Scientist: How does a nanobody grip a site where greasy helical faces meet a strand and a loop, with charged side chains nearby? The target is a DUF1659 domain-containing protein from an uncultured Phascolarctobacterium species, possibly just one domain of it.

Target: MAAEKTLIYRSVSLEVPYSTDGEGNPVCVNRSVGKVNPEATDDVLYEAVTKLATLMDKQPNKIIISEKHELAESL

Starting nanobody: QVQLVESGGGLVQPGGSLRLSCAASRSLSDFLIMGWYRQAPGKERESVASHARGFVPEYADSVKGRFTISRDNAKNTVYLQMNSLKPEDTAVYYCTTRDRYTGEESWGQGTQVTVSS

Backbone model:
């Protein structure tokens, strides 16, 4: 019996500068952008997100894709 | 230059439905974001529905499950289907777009929606 993963959803968030701690280290927060259209490719997402980011007051350090999968037995 | 023309507003009883239309003067593929805002008397404008390229549409909590944004690319038209309307939904509704390449924001003239018995 083999196992397989099935993607449940993808979402995008941005790591954005927020503050500095008392030791001078940068502190960042993650800001949710939204759930991804299942048909969107990584290239489409990158273009859209980078253009959306130009509208923000603070520029993100990272674009983060989060994926949730179900692990189940293959039939 | 982008022109946006809203239509479909009007007077409706609570629990009723309306479908707003927004005809754009350009292809919808030229827009990064298409959305609907509303402004009730004495209140600030608020986002009602927003659809960015690559993402699923997002809705204000107050309208989630009742309103649906959609589009017809062949007609260059964006829609807002409003179901189960409440008196609190009374406002002027504005179609908005943001250009995919320049980031320029555009607004329609607005269409009045009044929910009253």
């Amino acid at each position: 019996m083999a196992a397989e993963k099935t993607l449940i959803y993808r979402s995008v968030s941005l790591e954005v500068p927020y503050s500095t701690d008392g030791e001078g280290n940068p502190v960042c927060v993650n800001r949710s952008v939204g759930k991804v259209n299942p048909e969107a490719t990584d290239d489409v997402l990158y273009e859209a997100v980078t253009k959306l980011a130009t509208l923000m007051d603070k520029q993100p350090n990272k674009i983060i894709i989060s994926e949730k999968h179900e692990l189940a037995e293959s039939l | 230059q982008v022109q946006l023309v809203e239509s479909g507003g009007g007077l409706v009883q609570p629990g009723g439905s309306l479908r707003l239309s927004c005809a754009a003067s350009r292809s919808l593929s030229d827009f990064l974001i298409m959305g609907w805002y509303r402004q009730a008397p004495g209140k600030e404008r608020e986002s009602v529905a927003s659809h960015a390229r690559g993402f699923v549409p997002e809705y204000a909590d107050s309208v989630k499950g009742r309103f649906t944004i959609s589009r017809d690319n062949a007609k260059n038209t964006v829609y807002l289907q409003m179901n189960s309307l409440k008196p609190e939904d009374t406002a002027v509704y504005y179609c908005t777009t943001r250009d995919r390449y320049t980031g320029e924001e555009s607004w329609g003239q607005g269409t009045q929606v009044t929910v009253s018995s």

Colleague: It has to cover oily surface while satisfying the polar groups it buries. All structures and binding outcomes here are computed, not measured. The starting nanobody has no reliably modelled pose, and numbering runs sequentially along each chain.

Scientist: What does E to Y at position 58, in the binder's CDR2, do?

Colleague: Predicted affinity falls. An acid becomes an aromatic ring, but neither design docks convincingly, so contacts cannot say why. The start remains the running best.

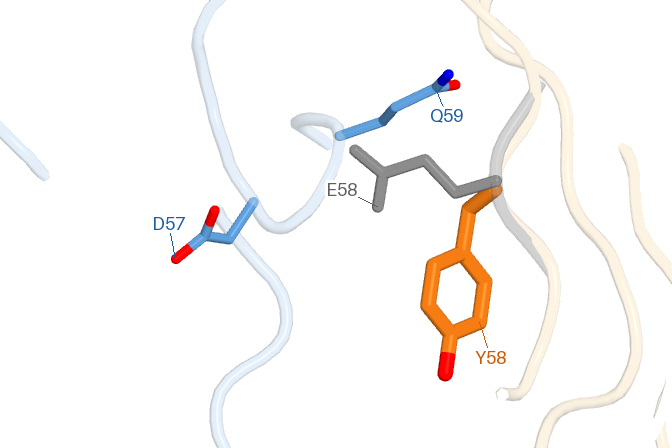
E to Y at position 58 near target D57 and Q59, with the old binder laid onto the new pose: old side chain gray, new one orange, target residues blue. These views use one predicted model apiece and draw its polar contacts as dashes; the discussion ignores those that don't recur across predictions.

Scientist: And L to F at position 32, in CDR1?

Colleague: That also lowers predicted affinity. The side chain grows bulkier and flatter, but the pose stays uncertain and offers no explanation. The leucine stays.

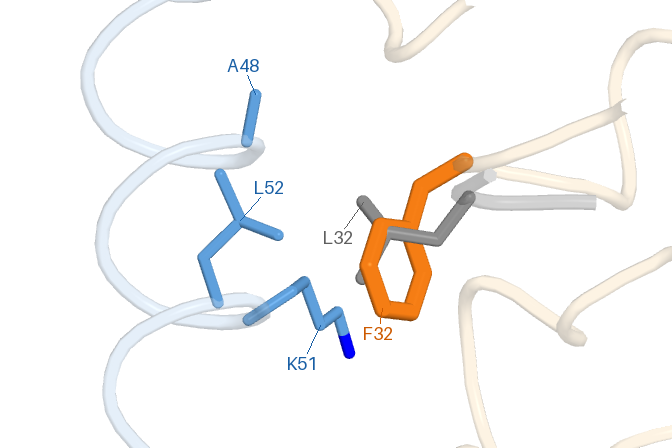
L to F at position 32, with target A48, K51 and L52.

Scientist: What about M to L at position 34, also in CDR1?

Colleague: Predicted affinity rises, making this the running best. A credible pose emerges, yet binder L34 has no consistent contact with the target. The branched, less flexible leucine may help indirectly by settling the nanobody's loops.

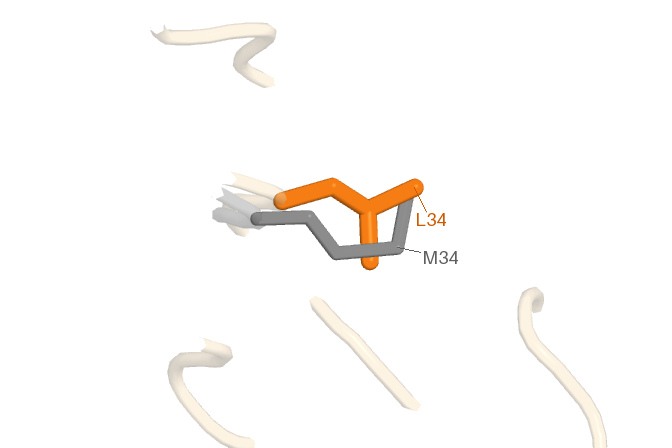
M to L at position 34, with no target residue close enough to draw.

Scientist: On that design, how does A to G at position 52, in CDR2, fare?

Colleague: Predicted affinity falls sharply, so we keep alanine. It had no lasting target contact, but with glycine the pose becomes unreliable. Losing the methyl group may loosen the loop or leave a gap.

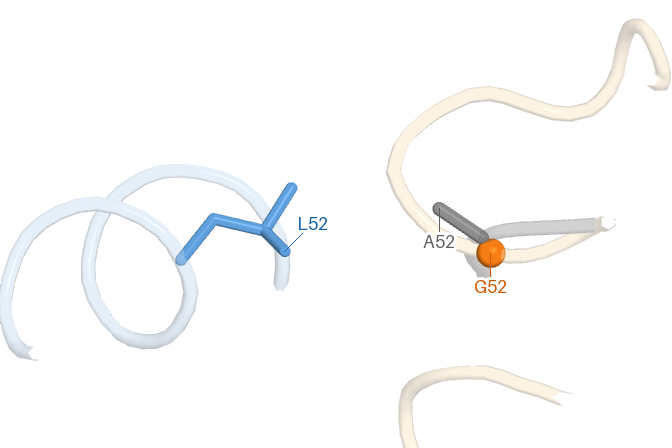
A to G at position 52, laid onto the earlier pose, with target L52.

Scientist: Suppose we change G to L at position 54, in the same loop?

Colleague: There is a large fall in predicted affinity. Glycine forms a backbone-to-backbone hydrogen bond with target N37, while the leucine design has no dependable pose. The loop may need a backbone shape that glycine adopts most easily, so G54 stays.

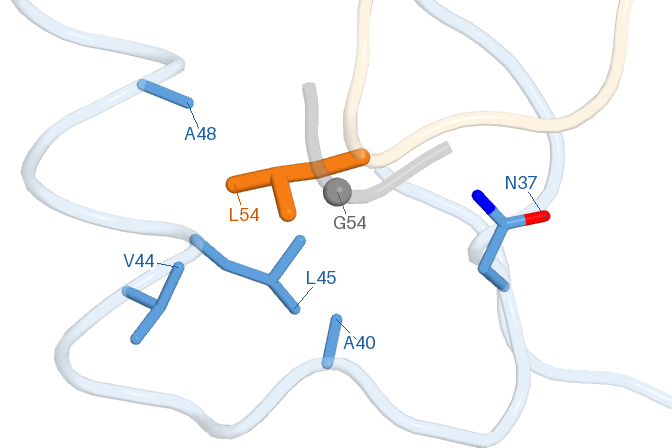
G to L at position 54, with target N37, A40, V44, L45 and A48.

Scientist: What happens with R to K at position 100, in CDR3?

Colleague: Predicted affinity falls steeply, and arginine is retained. Binder R100 makes a salt bridge with target E47 and a hydrogen bond to K51 involving backbone. With lysine, the docking is uncertain. The charge is the same, so arginine's reach and broad hydrogen-bonding tip probably matter.

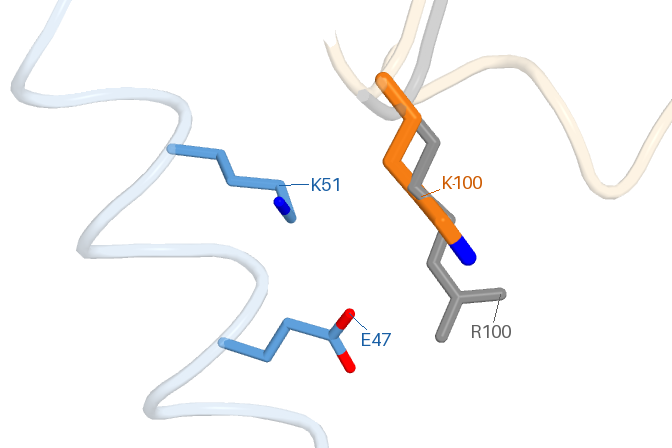
R to K at position 100, with target E47 and K51.

Scientist: And R to Q at position 98, nearby in CDR3?

Colleague: Again predicted affinity falls a long way, so R98 stays. It rests against target L55, whereas the glutamine design finds no clear pose. Arginine's long stem can cover a greasy residue, though this change cannot separate length from charge.

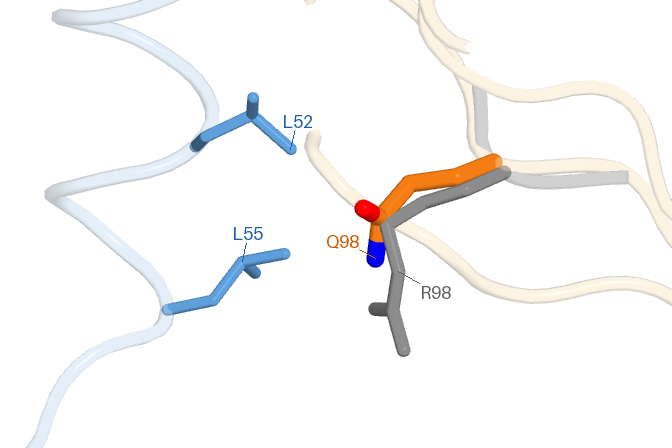
R to Q at position 98, with target L52 and L55.

Scientist: Back in CDR2, what comes of V to L at position 56?

Colleague: Predicted affinity rises, and the change joins the running best. Both residues lie against target K35 and hydrogen-bond to it, backbone to backbone. Leucine also reaches N37, so its extra length plausibly adds packing without disturbing the pairing.

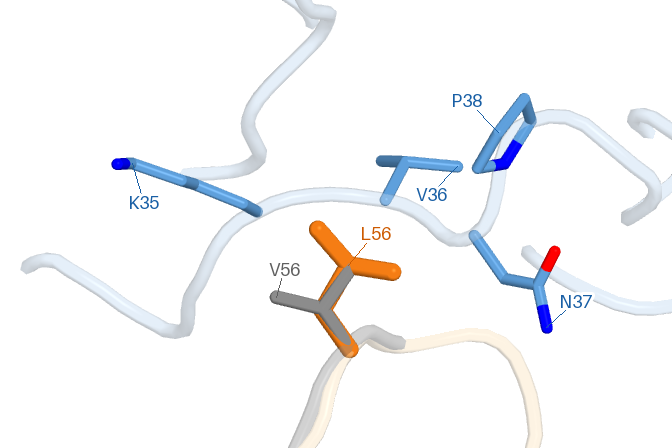
V to L at position 56, with target K35, V36, N37 and P38.

Scientist: How about G to L at position 103, in CDR3?

Colleague: This raises predicted affinity and is carried forward too. Glycine only grazes target L55, while leucine nestles against it. The gain probably comes from burying oily surface on that helix.

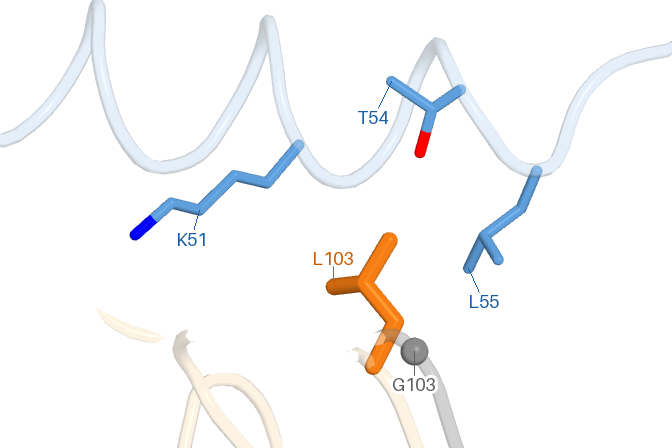
G to L at position 103, with target K51, T54 and L55.

Scientist: What if we then change L to I at position 56?

Colleague: Predicted affinity holds about level, and the running best keeps leucine. There, L56 touches target K35, V36 and N37. Isoleucine retains only K35, including the backbone bond, which suggests the additional contacts are not essential.

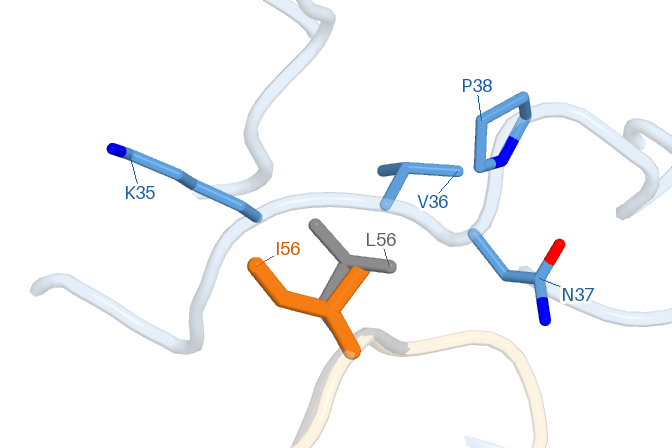
L to I at position 56, with target K35, V36, N37 and P38.

Scientist: And L to F at position 103?

Colleague: Predicted affinity falls, so leucine remains. Phenylalanine keeps the contact with target L55 and adds K51, so the contacts alone don't explain the loss. A rigid ring may fit less comfortably than a branched aliphatic chain.

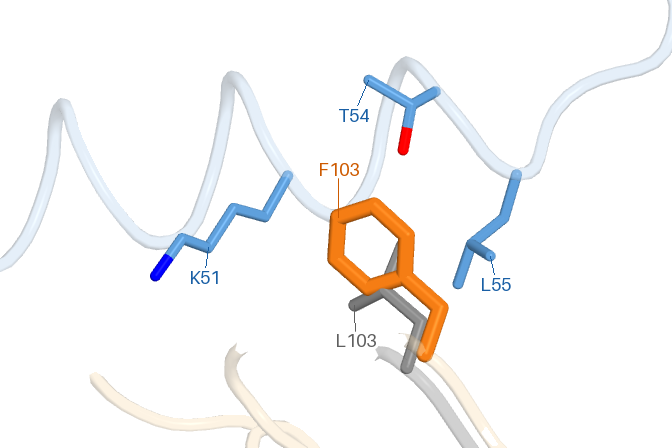
L to F at position 103, with target K51, T54 and L55.

Scientist: What does G to E at position 54 give?

Colleague: A large fall in predicted affinity, and the change is dropped. The backbone bond to target N37 survives, and glutamate meets A40, V44 and A48, but binder L56 loses its contact with N37. The side chain may shift the loop, and a charge among nonpolar residues could add to the cost.

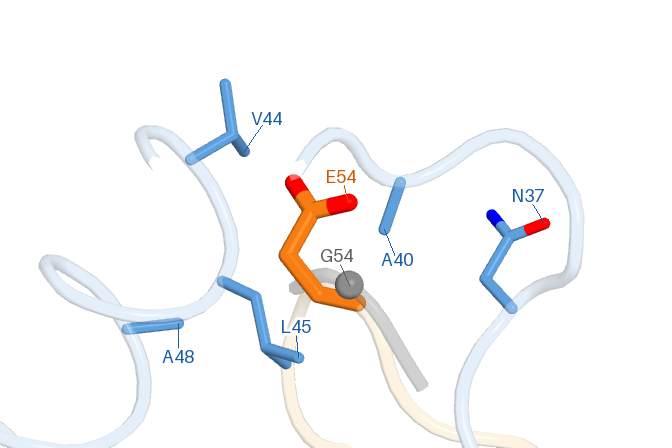
G to E at position 54, with target N37, A40, V44, L45 and A48.

Scientist: How does A to L at position 52 turn out?

Colleague: Predicted affinity rises, giving a new running best. Where alanine made no stable contact, leucine sits against target A48, although binder L32 and I33 stop touching the target's L52. Taken with the glycine result, this suggests that nonpolar bulk is useful here.

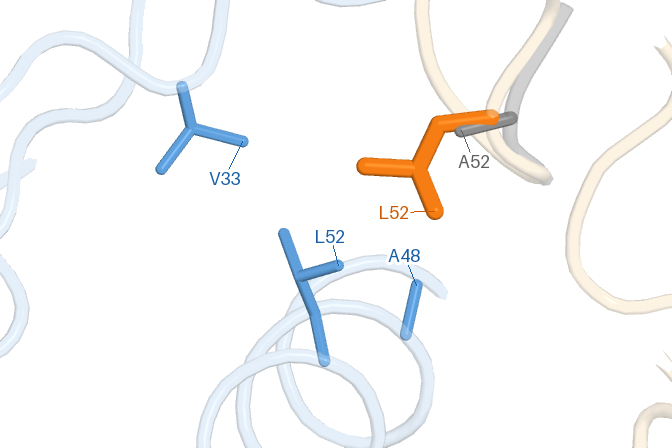
A to L at position 52, with target V33, A48 and L52.

Scientist: On that background, what about G to W at position 54?

Colleague: Predicted affinity falls, and we keep glycine. Tryptophan preserves the bond to target N37 and touches A40 and V44. However, binder L52 leaves A48, L56 leaves N37, and R100 loses its salt bridge with E47. The ring seems to gain its contacts at the expense of others.

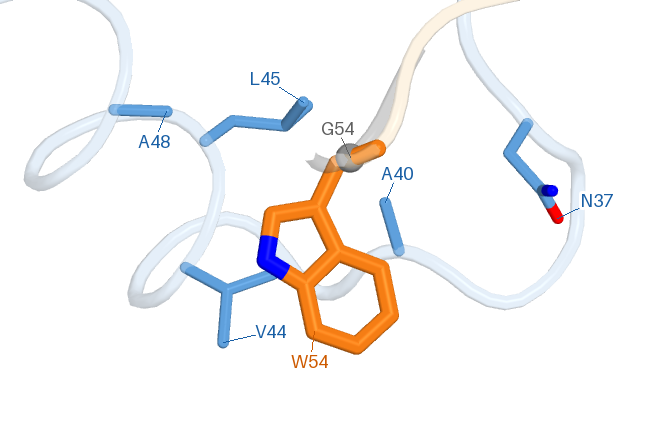
G to W at position 54, with target N37, A40, V44, L45 and A48.

Scientist: And G to Q at position 54?

Colleague: Predicted affinity falls heavily, leaving the running best unchanged. Glutamine keeps the N37 bond and touches target V44, but binder L52 and L56 again lose their packing on A48 and N37. Greasy, acidic, aromatic and neutral polar replacements all lose, and the largest loses least. That points to glycine's backbone freedom more than to charge or size alone.

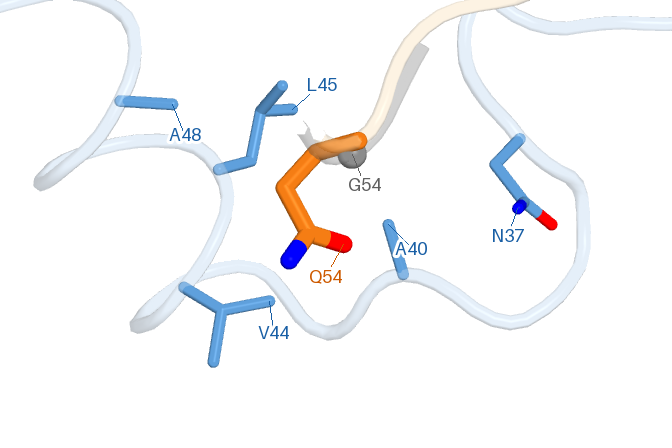
G to Q at position 54, with target N37, A40, V44, L45 and A48.

Scientist: What about F to E at position 55, next door?

Colleague: The fall in predicted affinity is large, so phenylalanine stays. Its ring lies among target V12, V33, G34, K35, V36, L45 and V49, a mostly hydrophobic pocket between strands and helix. The glutamate design has no trustworthy pose, probably because a charged group is a poor substitute for that buried ring.

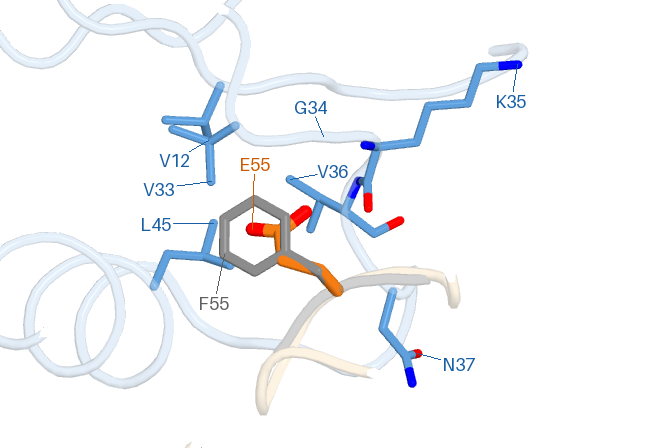
F to E at position 55, laid onto the earlier pose, with target V12, V33, G34, K35, V36, N37 and L45.

Scientist: Which design is best overall?

Colleague: The one with leucine replacing M34, A52, V56 and G103. Its predicted affinity is far above the start's, and its interface is confidently modelled.

Final nanobody: QVQLVESGGGLVQPGGSLRLSCAASRSLSDFLILGWYRQAPGKERESVASHLRGFLPEYADSVKGRFTISRDNAKNTVYLQMNSLKPEDTAVYYCTTRDRYTLEESWGQGTQVTVSS

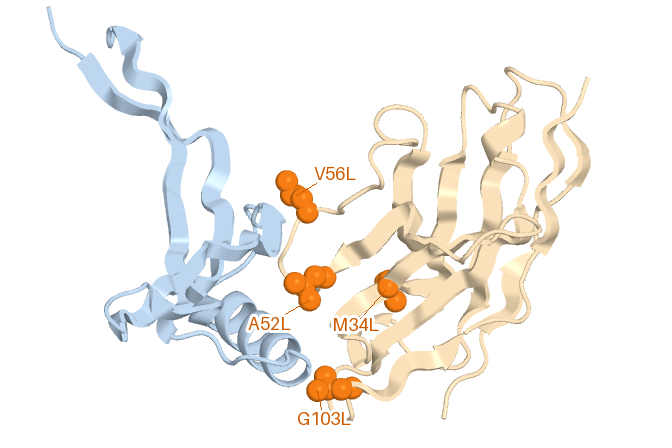
The final complex, target pale blue and binder pale orange, with side chains that differ from the start as orange spheres.

Scientist: So what does this target want from a binder?

Colleague: The predictions favor a CDR2 with F55 in the hydrophobic pocket, flanked by backbone hydrogen bonds: glycine at 54 to target N37, and leucine or isoleucine at 56 to K35. Along the helix, they favor binder L52 against A48, and R98 and L103 against L55. Binder L32 covers A48 and K51, while R100 pairs with E47 despite K51's like charge nearby. Leucine at 34 appears to help indirectly.

They disfavor replacing G54, putting an acid at 55, trimming 52 to glycine, shortening either arginine, or using phenylalanine at 103. Added bulk is favored where it fills space and preserves the backbone pairing, the salt bridge and most of the neighboring packing.